How does a small protein grip a surface where hydrophobic side chains and the exposed backbone of a strand lie among charged arginines? It has to cover the nonpolar patches while finding partners for the polar groups it takes out of water. This is the problem posed by the copper homeostasis protein cutC homolog from Sordariomycetidae. All structures and binding effects described here come from computation, and none is an experimental observation.

Target sequence: MPQHKLEIPIFSPAAAKDAASLGAHRIELNAAGSYPVGGLTPSLSELSALLAQLGQQSPRIPIRIMIRPRGAPGAPGQPDFIYSAPELASMRDAIAGFKASGLLDAGRGDGFVFGALLHRTADGHGAVAVDVPSNSDLVTLARPFPDLPDFS

Starting minibinder, 66 residues: MKKRYTITIFAEEDGELKASSIAENLTEEEAEETVDKLLESYDNIYGIFVEADDGSFLYFFAFVVA

A model of the two together, with the target as the first chain:
């Protein structure tokens, strides 16, 4: 049987050392207080605090940042993972902000967790599908490689 | 009346990001096994979406190294 990597979601930067002690291969960081809705985008301060908890010890466990502007519905009728244009823009802004911070290290496997769905029909009924254009934009923004050809 | 699952991957193929249905009519156990094999075998997958035939889904996730 192939061995599964252990990823532990945390909802407080202070839990980072406990997750490491449990043998996590990777930590998923979520906003404080977002556990009941399944995790939301954390702040840059929360990422900074997590890194301070892990310290300078080597090797550092890779971190995945939740990018999720709205959580699991608390009431019927509110969709999950189906985002409005402003919500998608907030996801793009969050990814860009985390990347611009300089706190992430692709060489250690730091990165993002996200996903968008859409309804197949405009009336909001019927099956969902992968939102290919939205996920393509987000992946392009998030990954470390530029869109431009490499000439070197 | 057991649900049947379809697995869609979101991956880069020939320089293009695509969603592709790679397995259909799976039981829940078959779907879980297939996801495990995909995660083990492919390093260009950005997302896996597992949808039941009743429109519900088992899970959806994407992850991207920054």
């Amino acid at each position: 049987m192939p061995q599964h990597k252990l990823e532990i979601p945390i909802f407080s930067p202070a839990a980072a050392k406990d997750a490491a002690s449990l043998g996590a291969h990777r930590i998923e960081l979520n906003a404080a207080g977002s556990y009941p809705v399944g995790g939301l985008t954390p702040s840059l301060s929360e990422l900074s605090a997590l890194l301070a908890q892990l310290g300078q010890q080597s090797p550092r466990i890779p971190i995945r940042i939740m990018i999720r502007p709205r959580g699991a519905p608390g009431a019927p009728g509110q969709p999950d993972f189906i985002y409005s244009a402003p919500e998608l823009a907030s996801m793009r802004d969050a990814i860009a902000g985390f990347k611009a911070s300089g706190l992430l290290d692709a060489g250690r496997g730091d990165g993002f967790v996200f996903g968008a769905l859409l309804h197949r029909t405009a009336d909001g009924h019927g099956a969902v599908a992968v939102d290919v254009p939205s996920n393509s934009d987000l992946v392009t923004l998030a990954r470390p490689f530029p869109d431009l050809p490499d000439f070197s | 009346m057991k649900k049947r699952y379809t697995i869609t991957i979101f991956a880069e193929e020939d320089g293009e990001l695509k969603a592709s249905s790679i397995a259909e009519n799976l039981t829940e156990e078959e779907a879980e096994e297939t996801v495990d094999k995909l995660l083990e075998s492919y390093d260009n997958i950005y997302g896996i979406f597992v949808e039941a035939d009743d429109g519900s889904f088992l899970y959806f996730f994407a992850f991207v190294v920054a």

Initially, binder Ala62 and Ala66 flank Val64 in a stretch that forms backbone hydrogen bonds with target Phe114, Phe112 and Asp110. Binder Phe10, Leu17, Phe49 and Phe60 cover nearby surface, while Glu12 and Tyr46 engage target Arg143. Each trial mutates the parent sequence, meaning the best design so far, and is compared with it.

What do Phe10Gln and Phe49Val do to the starting design?

Result: Predicted binding is greatly reduced. In the parent sequence, Phe10 on strand 1 rests against target Val132, Asn135 and Ser136, and Phe49 on strand 3 covers target Leu117, Val128 and Val130. The mutant has no reliable binding position, plausibly because losing both rings removes too much nonpolar surface.

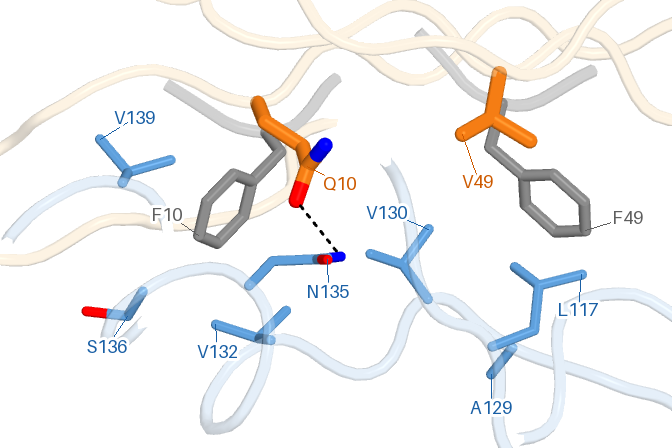
Phe10Gln and Phe49Val near target Leu117, Val130 and Val132, with old side chains gray, new ones orange and target residues blue. Each close-up shows one of several predicted models, with close polar atoms joined by dashes; the text goes by what most predictions agree on, which may be fewer bonds.

How does the binder fare with Glu12Val, Phe49Leu and Phe63Trp?

Result: It is expected to be a much weaker binder. Valine cannot keep the salt bridge from Glu12, on strand 1, to target Arg143, and tryptophan adds bulk on strand 4 where Phe63 only grazes the target. Without a dependable model of the complex, the cause remains uncertain.

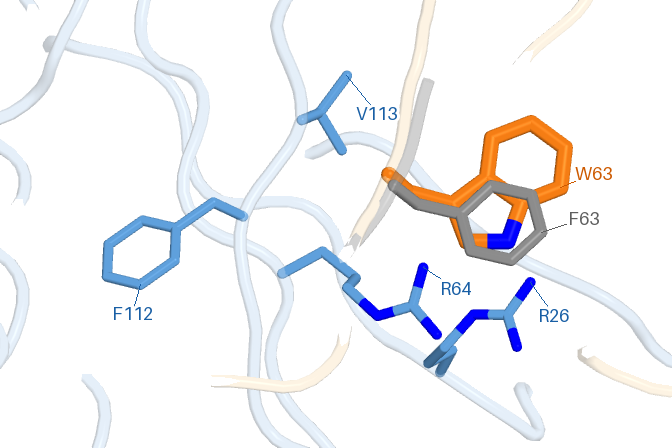
Phe63Trp beside target Arg26, Arg64, Phe112 and Val113.

What if Phe49Leu comes with Leu17Phe and Glu51Gln?

Result: Predicted affinity is higher, and this becomes the parent sequence. Leu49 and Phe17, the latter on strand 2, keep their predecessors' target partners. On strand 3, Glu51 hardly reaches target Val128, whereas Gln51 hydrogen-bonds to its backbone and contacts target Ala127. An amide can donate a hydrogen bond that a carboxylate cannot, which may help, although no mutation is tested alone.

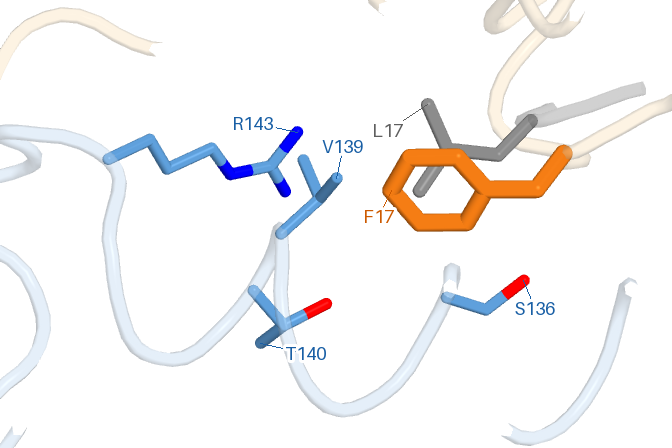
Leu17Phe near target Ser136, Val139, Thr140 and Arg143.

What follows from Gln51Val and Val65Arg?

Result: The pair is predicted to destabilize the complex severely. Val51 touches target Leu117 but loses the hydrogen bond, and Arg65, on strand 4, gives up valine's fit against target Ala106 and Gly109. The binder shifts, separating its Ala19 from target Val130 and its Tyr46 from target Val139.

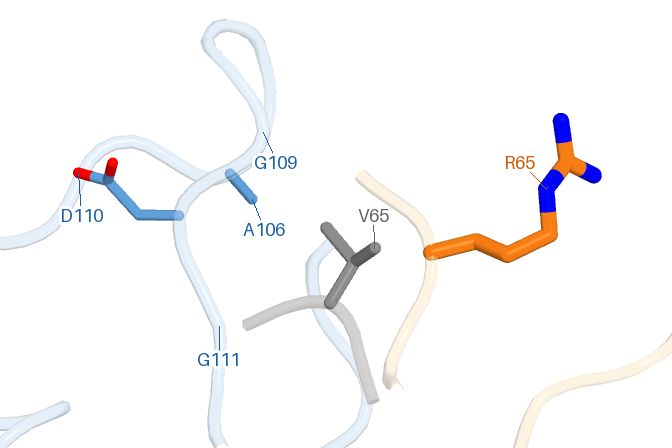
Val65Arg beside target Ala106, Gly109 and Asp110.

Do the loop mutations Gly55Asp and Phe57Val make a difference?

Result: Predicted binding is essentially unchanged, so the parent sequence stays. Val57 largely loses the ring's contacts with target Phe81 and Leu117, while Asp55 settles against target Ala127 and binder Leu49 reaches target Ala129. These changes may offset each other.

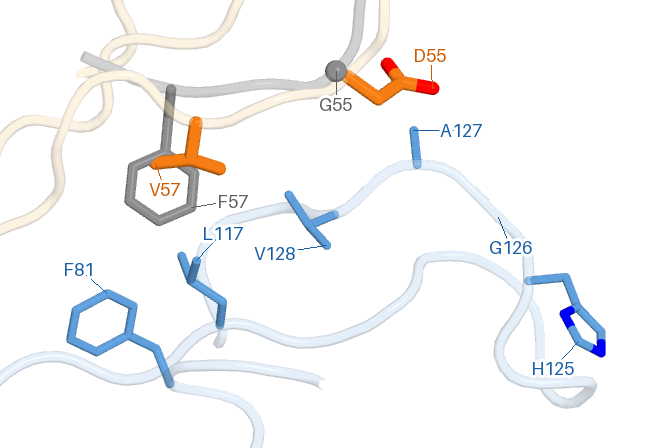
Gly55Asp and Phe57Val near target Phe81, Leu117 and Ala127.

What is the effect of Glu40Arg, Gln51Phe and Ala66Gly?

Result: Predicted affinity is lower. Arg40, in the binder's helix, meets target His4, but Phe51 cannot hydrogen-bond to target Val128. The terminal Gly66 keeps the backbone bond to target Asp110 while losing contact with target Leu104 and Phe112. Either loss could outweigh the new contact.

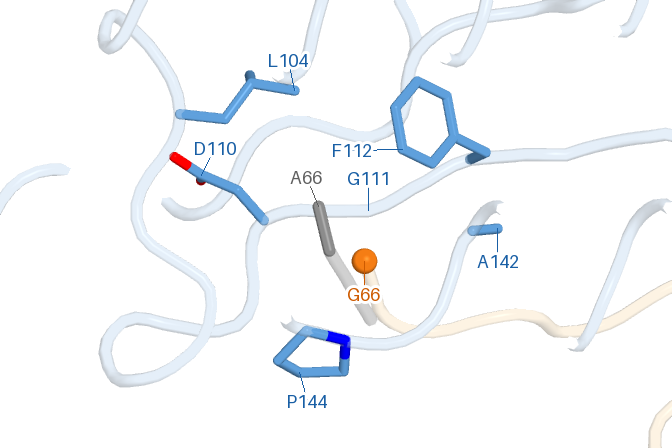
Ala66Gly near target Leu104, Asp110 and Phe112.

What happens with Ala19Gly and Phe60His?

Result: They are predicted to impair binding greatly, and no convincing complex emerges. In the parent sequence, Ala19 on strand 2 touches target Val130, and Phe60 on strand 4 lies across target Gly115, Ala116 and Leu117. Glycine may loosen its strand, and the more polar histidine may suit this patch poorly.

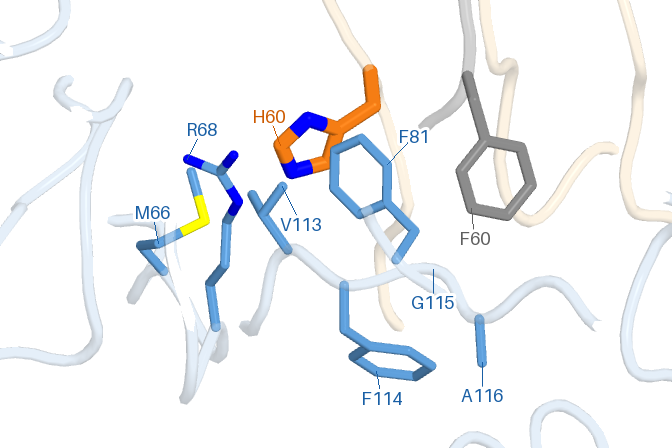
Phe60His near target Phe81, Gly115 and Ala116.

How do Glu12Phe and Phe63Leu compare with the parent sequence?

Result: Predicted binding is reduced. Phe12 contacts target Val139 and Leu63 contacts target Val113, but the salt bridge to target Arg143 disappears, and binder Phe10 parts from target Val132 and Ser136. The added hydrophobic contact apparently does not repay these losses.

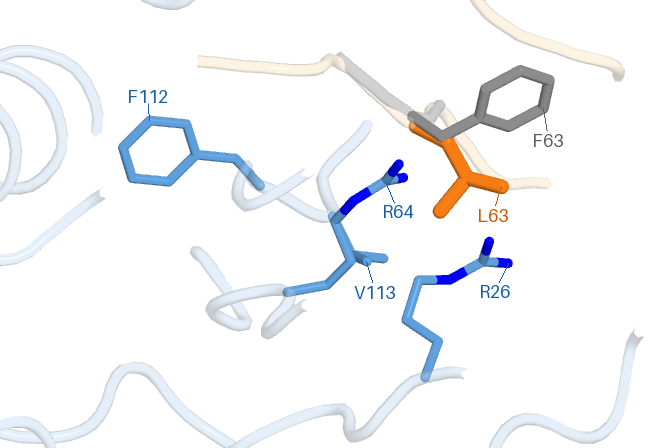
Phe63Leu among target Arg26, Arg64, Phe112 and Val113.

What comes of Phe10Asn, Tyr46Met and Phe57His?

Result: Predicted affinity is far lower, and the binder cannot be placed with confidence. Methionine lacks the hydroxyl with which Tyr46, on strand 3, can bond to target Arg143, and both phenylalanines give way to more polar residues. Their separate effects are unknown.

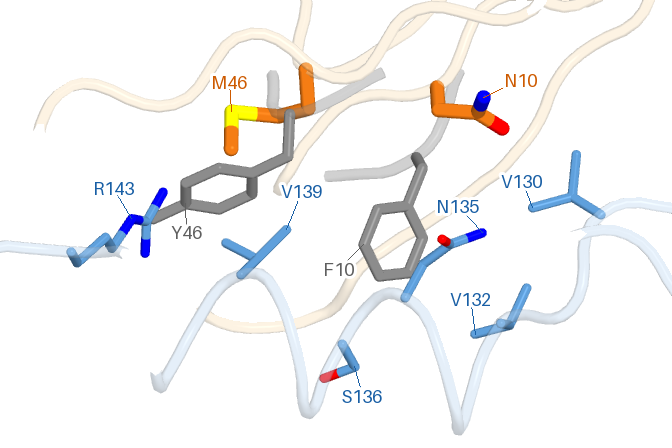
Phe10Asn and Tyr46Met near target Val132, Val139 and Arg143.

What do Phe63Asp and Val65Gly do on strand 4?

Result: Predicted binding is about the same, and neither is kept. Unlike the loosely engaged Phe63, Asp63 forms salt bridges with target Arg26 and Arg64, but it also sits near the negative target Glu7. Gly65 loses the contacts with target Ala106 and Gly109, so gains and costs may cancel.

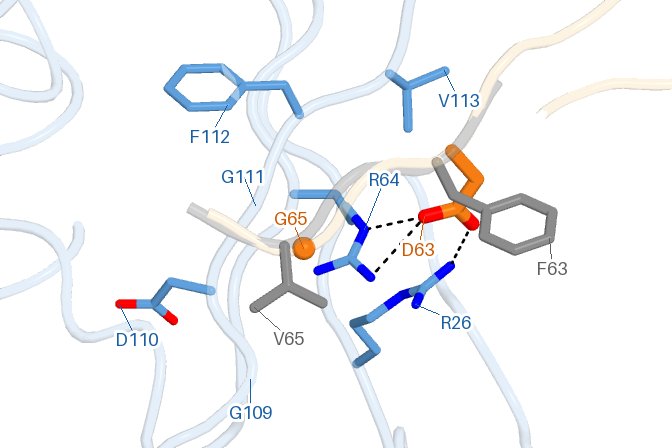
Phe63Asp and Val65Gly near target Arg26, Arg64 and Gly109.

How does the complex respond to Thr8Glu and Phe63Gln?

Result: These mutations are predicted to stabilize the complex, and both are carried forward. On strand 1, Thr8 only brushes target Val130, whereas the longer Glu8 lies against it and forms a salt bridge with target Arg120. Gln63 makes little contact in this model. The new charge pair is a likely contributor, though the trial does not isolate it.

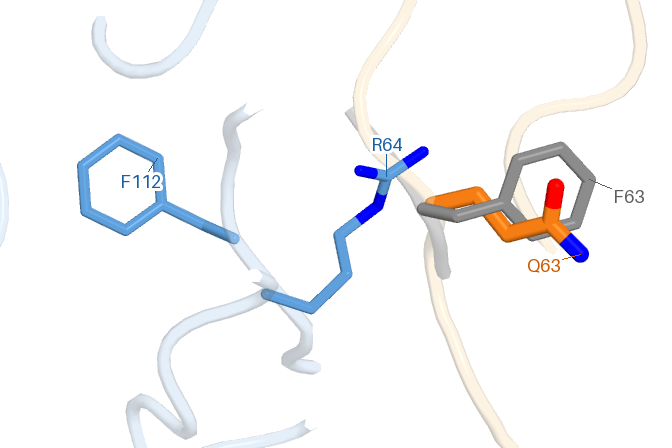
Phe63Gln beside target Arg64 and Phe112.

What about Glu12Ala, Ala19Asn and Gln51Asp?

Result: A far weaker binder is expected, with no trustworthy bound arrangement. Ala12 cannot pair with target Arg143, and Asn19 puts a polar group where alanine meets target Val130. Asp51 is shorter than glutamine, and its side chain cannot donate a hydrogen bond to target Val128. Any of these could contribute.

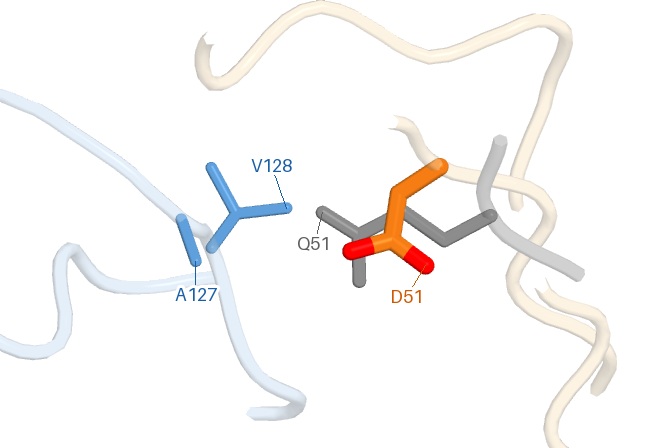
Gln51Asp beside target Ala127 and Val128.

Where do Ser21Ile and Ala62Val lead?

Result: Predicted binding is improved, and both join the parent sequence. Val62 keeps alanine's backbone bond and contact with target Phe114 and also reaches target Gly115 and Asn135. Valine favors strands and may fill spare room here. On strand 2, Ile21 skims target Arg120 where serine has no steady contact, so it may contribute too.

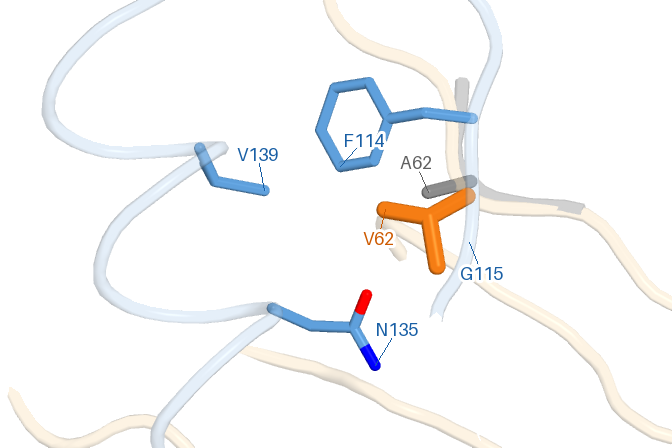
Ala62Val among target Phe114, Gly115, Asn135 and Val139.

What changes with Phe10Leu and Phe61Lys?

Result: Predicted affinity is roughly unchanged, and the parent sequence is retained. Leu10 holds target Val130 and Val132 but loses Asn135 and Ser136. Lys61 replaces a scarcely engaged ring on strand 4 and forms salt bridges with target Glu7 and Glu28, perhaps compensating.

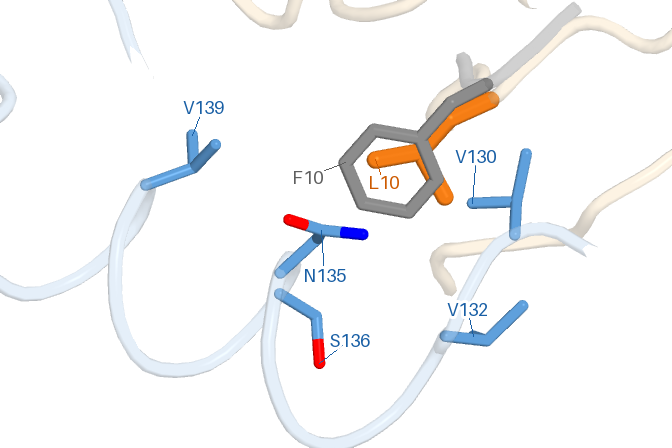
Phe10Leu near target Val130, Val132, Asn135 and Ser136.

How do Phe10His, Glu12Gln and Leu49Ile affect the binder?

Result: They are predicted to impair binding sharply, leaving its placement unresolved. His10 brings polarity to target Val130 and Val132, and Gln12 lacks the charge that pairs with target Arg143. Isoleucine branches nearer the backbone than leucine and may fit target Leu117 and Val128 less well.

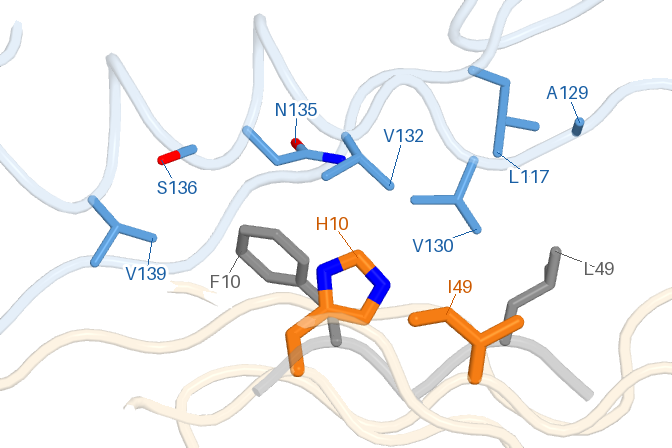
Phe10His and Leu49Ile near target Leu117, Val130 and Val132.

What do Ala11Leu, Ile22Val and Glu40Asp do?

Result: Predicted binding is effectively unchanged, and none is adopted. Binder positions 11 and 22 make no lasting target contact before or after. The shorter Asp40 loosens the contact with target Pro2, suggesting that it matters little.

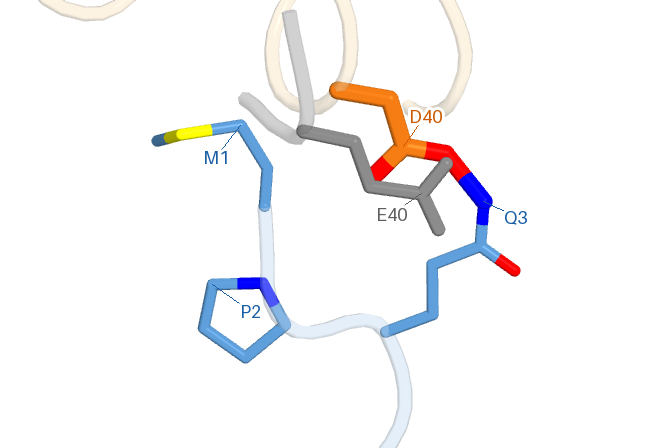
Glu40Asp beside target Met1, Pro2 and Gln3.

Which design is best overall?

It carries Thr8Glu, Leu17Phe, Ser21Ile, Phe49Leu, Glu51Gln, Ala62Val and Phe63Gln, and is expected to be a much stronger binder than the starting design. Its interface is modelled with confidence, and here binder Gln63 hydrogen-bonds to target Arg26 and Arg64.

Final sequence: MKKRYTIEIFAEEDGEFKASIIAENLTEEEAEETVDKLLESYDNIYGILVQADDGSFLYFFVQVVA

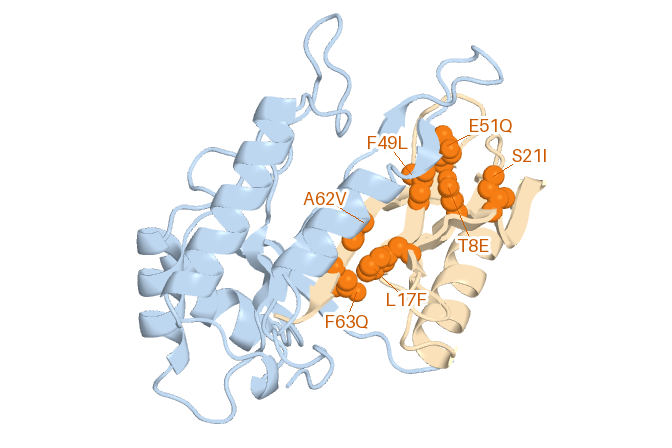
The final complex, with the target pale blue, the binder pale orange and side chains that differ from the start as orange spheres.

What does this target want from a binder?

The predictions favor backbone pairing from binder positions 62, 64 and 66 to target Phe114, Phe112 and Asp110, with valines at 62 and 64 and alanine at 66. Alongside, they favor a nonpolar face of binder Phe10, Phe17, Ala19, Leu49 and Phe60 over the surface around target Leu117, Val130, Val132 and Val139. Polar partners complete the fit: binder Glu8 for target Arg120, Glu12 and Tyr46 for target Arg143, Gln51 for the backbone of target Val128, and Gln63 for target Arg26 and Arg64.

In the binder, the predictions argue against polar residues at 10 or 60, arginine at 65, and replacing Glu12, Ala19 or Gln51. Each of these warnings is an inference from mutations made in combination.